What Makes a Better Nanobody Against a Bacteroidota Nucleotidyltransferase Domain

The surface this nanobody covers is a patch of helices and strands, mixing hydrophobic and charged side chains, on a nucleotidyltransferase domain-containing protein from Bacteroidota. Nothing here was tested at the bench: all structures and all changes in binding are computed.

Target sequence: MENTLNSLISSLKLLSNNKCYLFGSIIDENRNLKNDIDILILYKNENEPKIIREKLDQILILFPIHIIFLTYEEEDELNFIQRVNAVLI

Starting nanobody: QVQLQESGGGLVQPGGSLRLSCAASGRLSGNYMASWFRQAPGKEREFVAVAASGKSLKFYADSVQGRFTVSRDDAKNTVYLQMNSLKPEDTAVYYCAIKDFDEGGEVFKYWGQGTQVTVSS

Co-folded model of the target and the binder:
């Protein structure tokens, strides 16, 4: 888990066109190594989610990582970040 | 390709209840967000409720918090909106929309035709 999380964070920081957030149980005080890693990725272009998943492919097959993709317009409407207390990576 | 069919709307008195259903046909991954929106005549569409992947990820607009409950039945490929303590201001056409994160790229692309809810004496 911890090595996978560090590798994931490093990979996400290389996505210069996207804001990426952690949410869910991984940001809790009492992390559970058996839980999914929950990620929110904001994007603009409709092709980005597929490209991002391809870049993360080797990490995604090693651990249950749950990714929610929202456009900036969708986030403005839903206010997802605030509702789940997501933490910017 | 996913097709959505809303049902369960109707005429109800203030304080009443309705349960809306949104049946999806076609391929859905286990990683999707289902949302309810509504639009009253002459107003912009507004968010009502969302159920994302995972059991506890449910959100509601402030105007419906505590009165509406969204749920998913993945075995039936159906999303529900239980509406209690209905008020005249809840009168609108209600739409469900789905975003499937594993198909990539798309905003809320799959929309139903809507179901009318009218709350009146």
């Amino acid at each position: 888990m911890e090595n996978t999380l560090n590798s994931l964070i490093s990979s996400l920081k290389l996505l210069s066109n996207n804001k990426c957030y952690l949410f869910g149980s991984i940001i809790d005080e009492n992390r559970n190594l058996k839980n999914d890693i929950d990620i929110l990725i904001l994007y603009k272009n409709e092709n980005e989610p597929k490209i991002i998943r391809e870049k993360l492919d080797q990490i995604l097959i090693l651990f249950p990582i749950h990714i929610i993709f929202l456009t900036y317009e969708e986030e403005d409407e839903l206010n997802f970040i605030q509702r789940v207390n997501a933490v910017l990576i | 390709q996913v097709q959505l069919q809303e049902s369960g709307g109707g005429l109800v008195q203030p304080g009443g209840s309705l349960r809306l259903s949104c049946a999806a046909s076609g391929r859905l991954s286990g990683n999707y967000m289902a949302s309810w929106f509504r639009q009253a005549p002459g107003k912009e569409r507004e968010f009502v409720a969302v159920a994302a992947s995972g059991k506890s990820l449910k959100f509601y607009a402030d105007s419906v918090q505590g009165r509406f409950t969204v749920s998913r039945d993945d075995a039936k490929n159906t999303v529900y909106l239980q509406m209690n303590s209905l008020k005249p201001e809840d009168t609108a056409v209600y739409y469900c929309a789905i975003k499937d994160f594993d198909e990539g790229g798309e905003v809320f692309k799959y929309w139903g035709q809507g179901t009318q809810v009218t709350v009146s004496s």

Residues are numbered sequentially along each chain, not by an antibody scheme. Every mutation is in the binder, and each variant is compared with the parent, the best design so far.

1. Problem: What does Glu103Pro do in CDR3? Solution: Predicted affinity rises sharply. The glutamate had no steady contact and the proline only brushes target Arg53, but its neighbors shift. Binder Gly105 forms a backbone hydrogen bond with target Lys50, and binder Glu106 a salt bridge to the same lysine, while binder Val107 and Phe108 leave target Glu74. Proline restricts the backbone, so it may favor a loop shape that fits better. This variant becomes the parent.

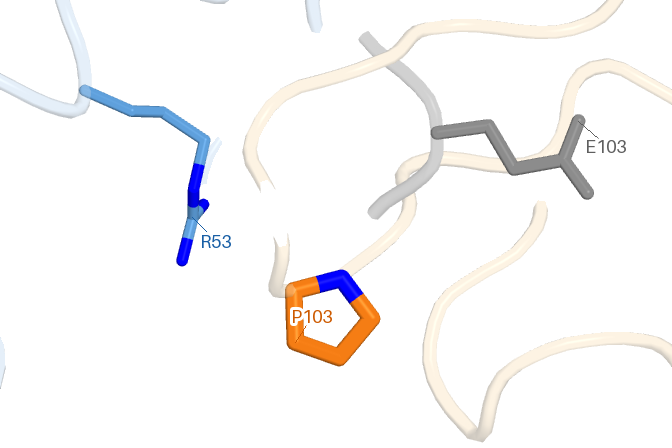
Glu103Pro beside target Arg53, with the old side chain in gray (overlaid on the new pose), the new one in orange and the target in blue. Dashes in these pictures mark polar contacts in a single prediction; the text follows the consensus of the predictions, so the two can differ.

2. Problem: How does Lys58Arg in CDR2 fare? Solution: Predicted binding is essentially unchanged. Both side chains are positive and neither holds a steady contact with the target, so the parent stays.

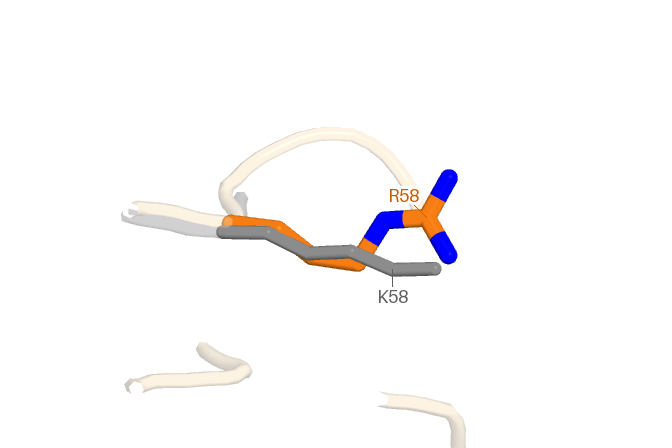
Lys58Arg, with no target residue near enough to draw.

3. Problem: What follows from Gly54Ser in CDR2 with Phe101Gly, Gly105Ala and Lys109His in CDR3? Solution: Predicted affinity falls steeply. Removing the ring at 101 ends its packing on target Ile68 and Phe69. Ala105 lacks the backbone bond to target Lys50, His109 reduces a salt bridge with target Glu74 to a hydrogen bond, and Ser54 makes no steady contact. Any of these could contribute, and the set is discarded.

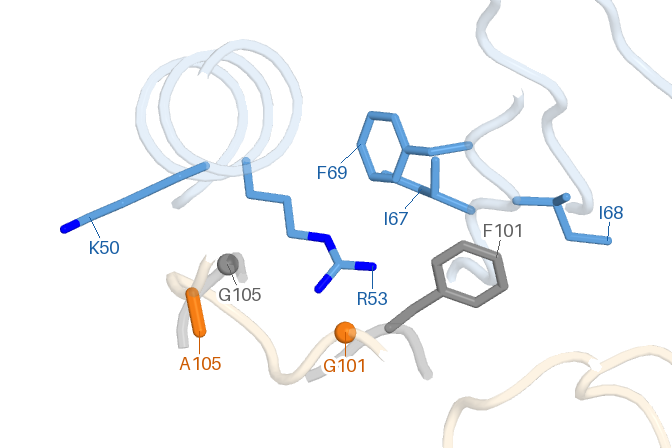
Phe101Gly and Gly105Ala near target Lys50, Arg53, Ile68 and Phe69.

4. Problem: What about Gly54Glu and Phe59Met in CDR2, plus Gly105Val? Solution: Predicted binding is reduced. Glu54 brings a negative charge close to target Asp36, which probably repels it. Met59 keeps the old ring's contacts with target Phe80 and Arg83 but misses Val84, and Val105 loses the backbone bond to target Lys50. The parent stands.

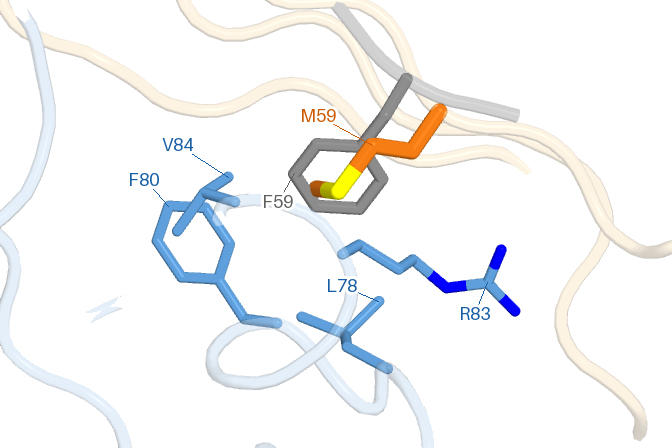
Phe59Met facing target Leu78, Phe80, Arg83 and Val84.

5. Problem: Where does Phe59Leu lead alongside Phe101Met, Val107Phe and Lys109Asp in CDR3? Solution: The combination is predicted to impair binding severely. Leu59 keeps the same partners and Phe107 adds target Tyr43, but Met101 lets go of target Ile68. Asp109 puts a like charge beside target Glu74, where lysine formed a salt bridge. That reversal is a plausible cause, though it is not isolated, and nothing is kept.

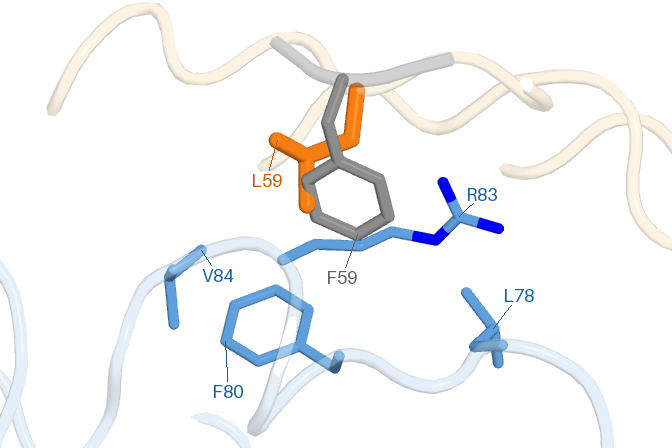
Phe59Leu with target Leu78, Phe80, Arg83 and Val84.

6. Problem: What happens with Ala52Tyr in CDR2? Solution: Predicted affinity holds about level. Alanine only grazed target Ile68, whereas tyrosine packs against it and Phe23. However, binder Met33 and Phe37 lose target Leu78, and binder Leu57 loses target Phe80. Gains and losses may cancel, and the parent remains.

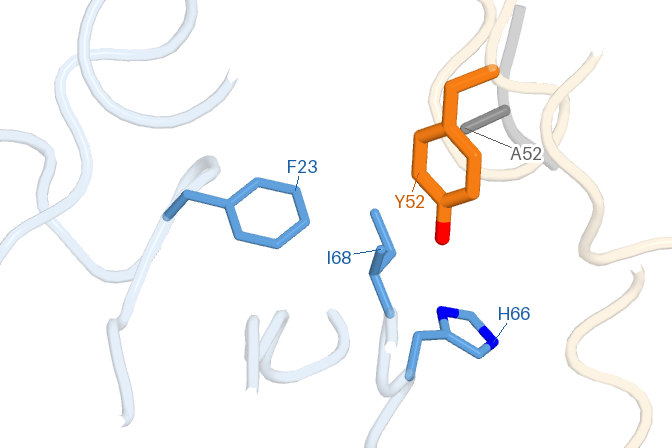
Ala52Tyr among target Phe23, His66 and Ile68.

7. Problem: How does the interface respond to Lys55His in CDR2? Solution: Predicted binding hardly moves. Lysine just reached target Asp36, while histidine hydrogen-bonds to target Asp38 and packs on it and His66. The contacts do not explain the flat result, and the mutation is left behind.

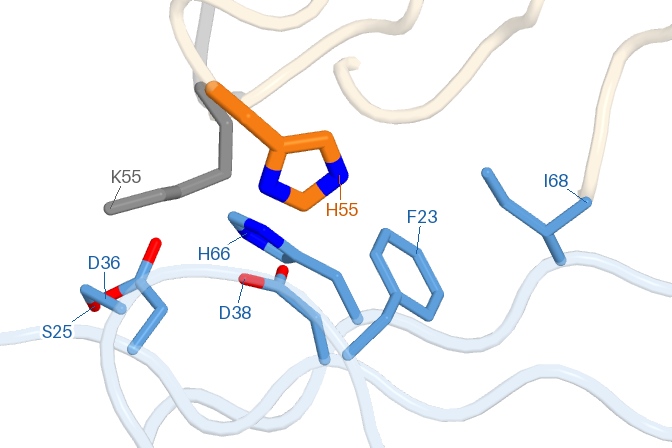
Lys55His near target Asp36, Asp38 and His66.

8. Problem: What if Lys55His joins Leu57Tyr in CDR2 and Gly104Thr and Val107Glu in CDR3? Solution: Predicted affinity decreases greatly. Val107 lay against target Pro49 and Phe69; the glutamate hydrogen-bonds to target Tyr43 but sits near the like charges of Glu46 and Glu74. Tyr57 gives up target Phe80, and Thr104, like glycine, only skims target Lys50. Lys55His was neutral alone, so suspicion falls on the others, especially the added acid. The variant is dropped.

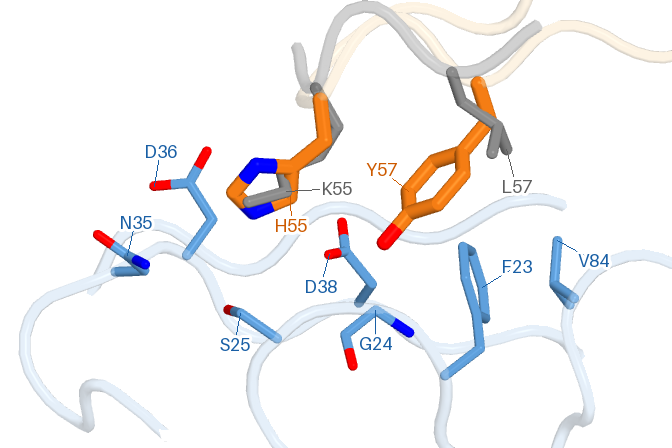
Leu57Tyr and Lys55His near target Phe23, Asp36, Asp38 and Val84.

9. Problem: What comes of Lys99Arg in CDR3? Solution: Predicted binding stays much the same. Arginine keeps the salt bridge to target Glu74 and packs on Leu70, but loses lysine's hydrogen bonds to target Tyr43 and the Phe69 backbone. Binder Lys109 now bonds to that tyrosine, perhaps compensating. The parent keeps its lysine.

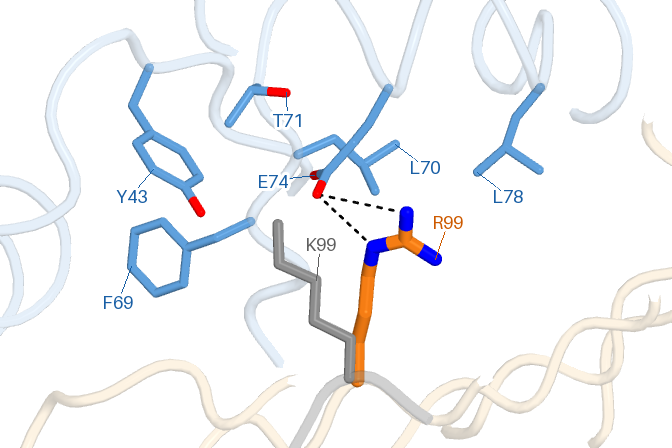
Lys99Arg with target Tyr43, Phe69, Leu70 and Glu74.

10. Problem: What is the effect of Met33Phe in CDR1 with Phe59Trp and Lys99Met? Solution: Together they are predicted to diminish binding. Phe33 trades target Leu70 for Ile68, and Trp59 bonds to the backbone of target Leu78 but loses Val84. Met99 packs on target Leu70, without lysine's salt bridge and hydrogen bonds. The blame cannot be assigned to one mutation, and none is retained.

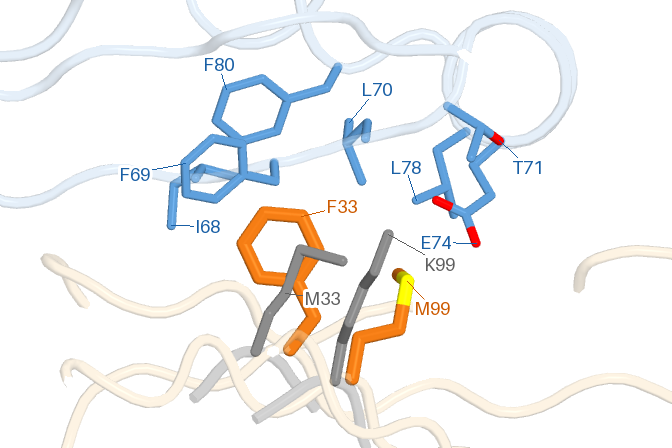
Met33Phe and Lys99Met near target Ile68, Leu70, Glu74, Leu78 and Phe80.

11. Problem: How do Ala52Tyr, Leu57Val and Lys58Arg behave together in CDR2? Solution: Predicted binding is improved. Tyr52 again packs on target Phe23 and Ile68, and Arg58 still has no steady partner. Leu57 lay on target Phe23, Phe80 and Val84, whereas valine only brushes the last. The other two mutations were neutral singly, so the smaller residue may make room for the tyrosine, although Leu57Val is never tried alone. All three pass into the new parent.

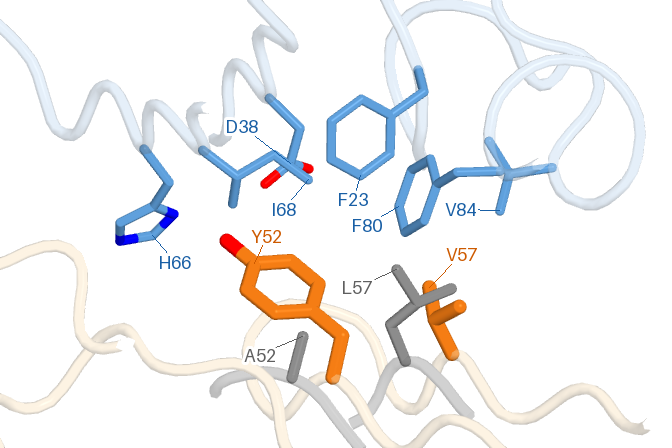
Leu57Val and Ala52Tyr around target Phe23, Ile68, Phe80 and Val84.

12. Problem: What does Tyr52Leu do to this parent? Solution: Predicted affinity is about the same. Leucine keeps target Phe23 and exchanges Ile68 for Phe80, suggesting that hydrophobic bulk serves here with or without a ring. Tyr52 stays.

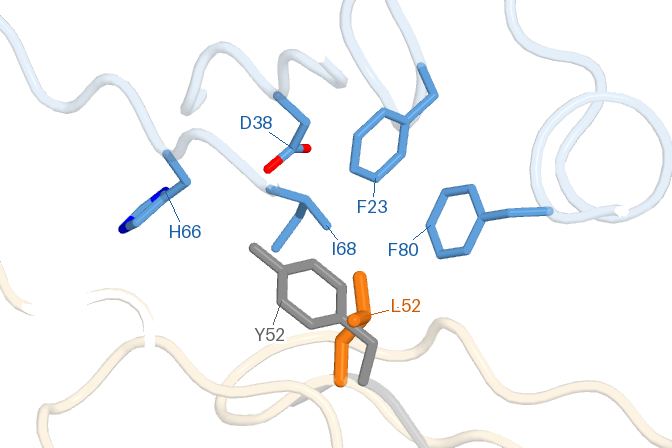
Tyr52Leu beside target Phe23, Ile68 and Phe80.

13. Problem: What results from Met33Leu and Ser35Phe in CDR1 with Gly54Met and Lys55Ser in CDR2? Solution: Predicted affinity increases. Position 33 moves from target Leu78 and Phe80 to Ile68, while Phe35 covers Leu78, where serine made no steady contact. Met54 adds packing on target His66, and position 55 remains free. In the framework, binder Asp62 gains a salt bridge to target Arg83 as binder Arg45 loses one to target Glu77. Wider hydrophobic coverage may explain the gain, and all four are carried forward.

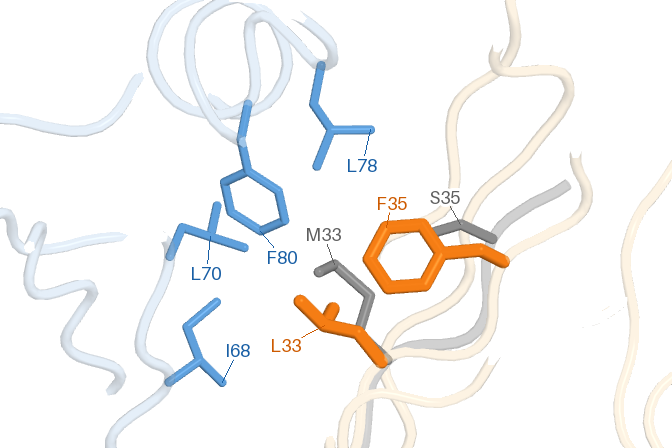
Met33Leu and Ser35Phe over target Ile68, Leu70, Leu78 and Phe80.

14. Problem: How does Phe101Leu fare in CDR3? Solution: This one mutation is predicted to impair binding heavily. Leucine still packs on target Ile68 and gains a backbone bond to Arg53, but no longer reaches Phe69. Binder Pro103 and Asp62 also lose their links to target Arg53 and Arg83, respectively. The flat ring probably fits this strand in a way leucine cannot, and Phe101 stays.

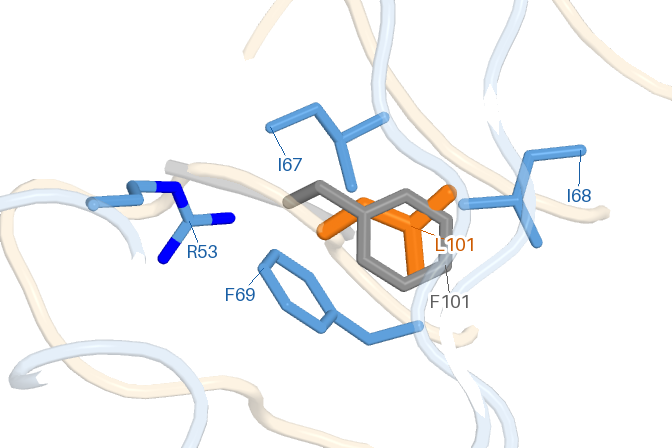
Phe101Leu next to target Arg53, Ile68 and Phe69.

15. Problem: What does Lys99Phe bring? Solution: There is no real change in predicted binding. The ring packs on target Leu70 and Glu74 in place of lysine's polar bonds, while binder Lys109 picks up target Tyr43 and binder Arg45 regains target Glu77. A charge at 99 thus appears dispensable, so its loss alone may not explain variant 10. The parent is retained.

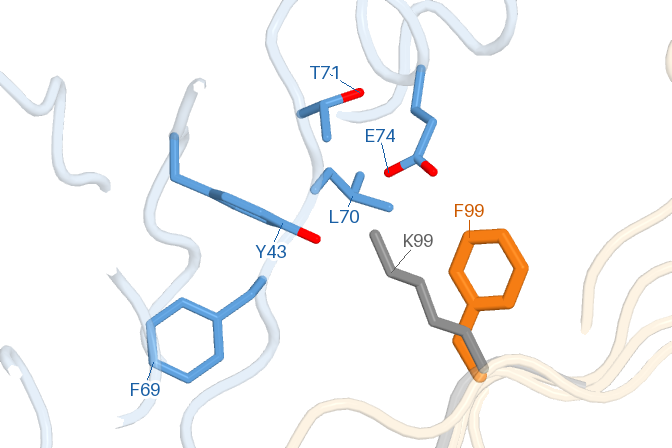
Lys99Phe with target Tyr43, Leu70 and Glu74.

16. Problem: What follows from Phe59Tyr with Phe101Tyr, Pro103Phe and Gly105Ile? Solution: Predicted affinity falls a long way. Tyr101 keeps its packing and adds a bond to the backbone of target Phe69, but Tyr59 loses target Phe80. Phe103 and Ile105 make no steady contact, forfeiting the backbone bonds to target Arg53 and Lys50. A disturbed CDR3 shape is a reasonable guess, and the variant is set aside.

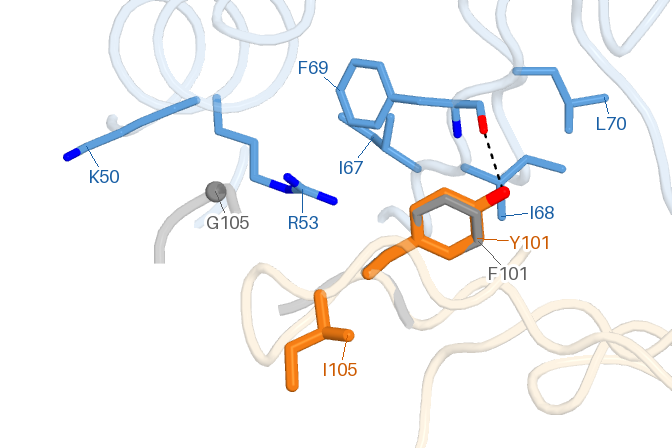
Phe101Tyr and Gly105Ile near target Lys50, Arg53, Ile68 and Phe69.

The best design is variant 13, which accumulates Met33Leu, Ser35Phe, Ala52Tyr, Gly54Met, Lys55Ser, Leu57Val, Lys58Arg and Glu103Pro. Its interface is modelled with confidence, and its predicted binding is far better than that of the start.

Final nanobody: QVQLQESGGGLVQPGGSLRLSCAASGRLSGNYLAFWFRQAPGKEREFVAVAYSMSSVRFYADSVQGRFTVSRDDAKNTVYLQMNSLKPEDTAVYYCAIKDFDPGGEVFKYWGQGTQVTVSS

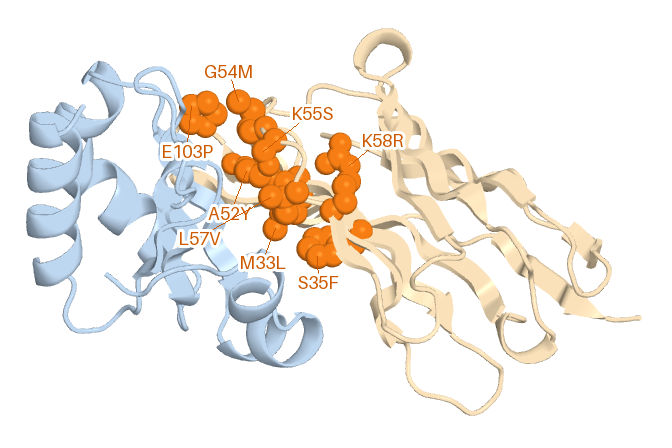
The final complex, with the target in pale blue, the binder in pale orange and the mutated side chains as orange spheres.

For this target, the predictions favor a CDR3 with Phe101 on target Ile68 and Phe69, and with Pro103 and Gly105 offering backbone bonds to target Arg53 and Lys50. Single mutations support the choices at 101 and 103, while the case for glycine rests on combined variants.

They also favor broad hydrophobic cover: binder Leu33 on target Ile68, Phe35 on target Leu78, Met54 on target His66, and Phe59 on target Phe80, Arg83 and Val84. Tyrosine or leucine suits binder position 52, on target Phe23, when paired with the small Val57. Positions 55, 58 and 99 tolerate some variety.

The predictions weigh against acids at binder positions 54, 107 and 109, near target Asp36, Glu46 and Glu74, although each was tried only with other mutations. They favor keeping Val107 hydrophobic and Lys109 positive, and avoiding both a smaller side chain at 101 and a larger one at 105.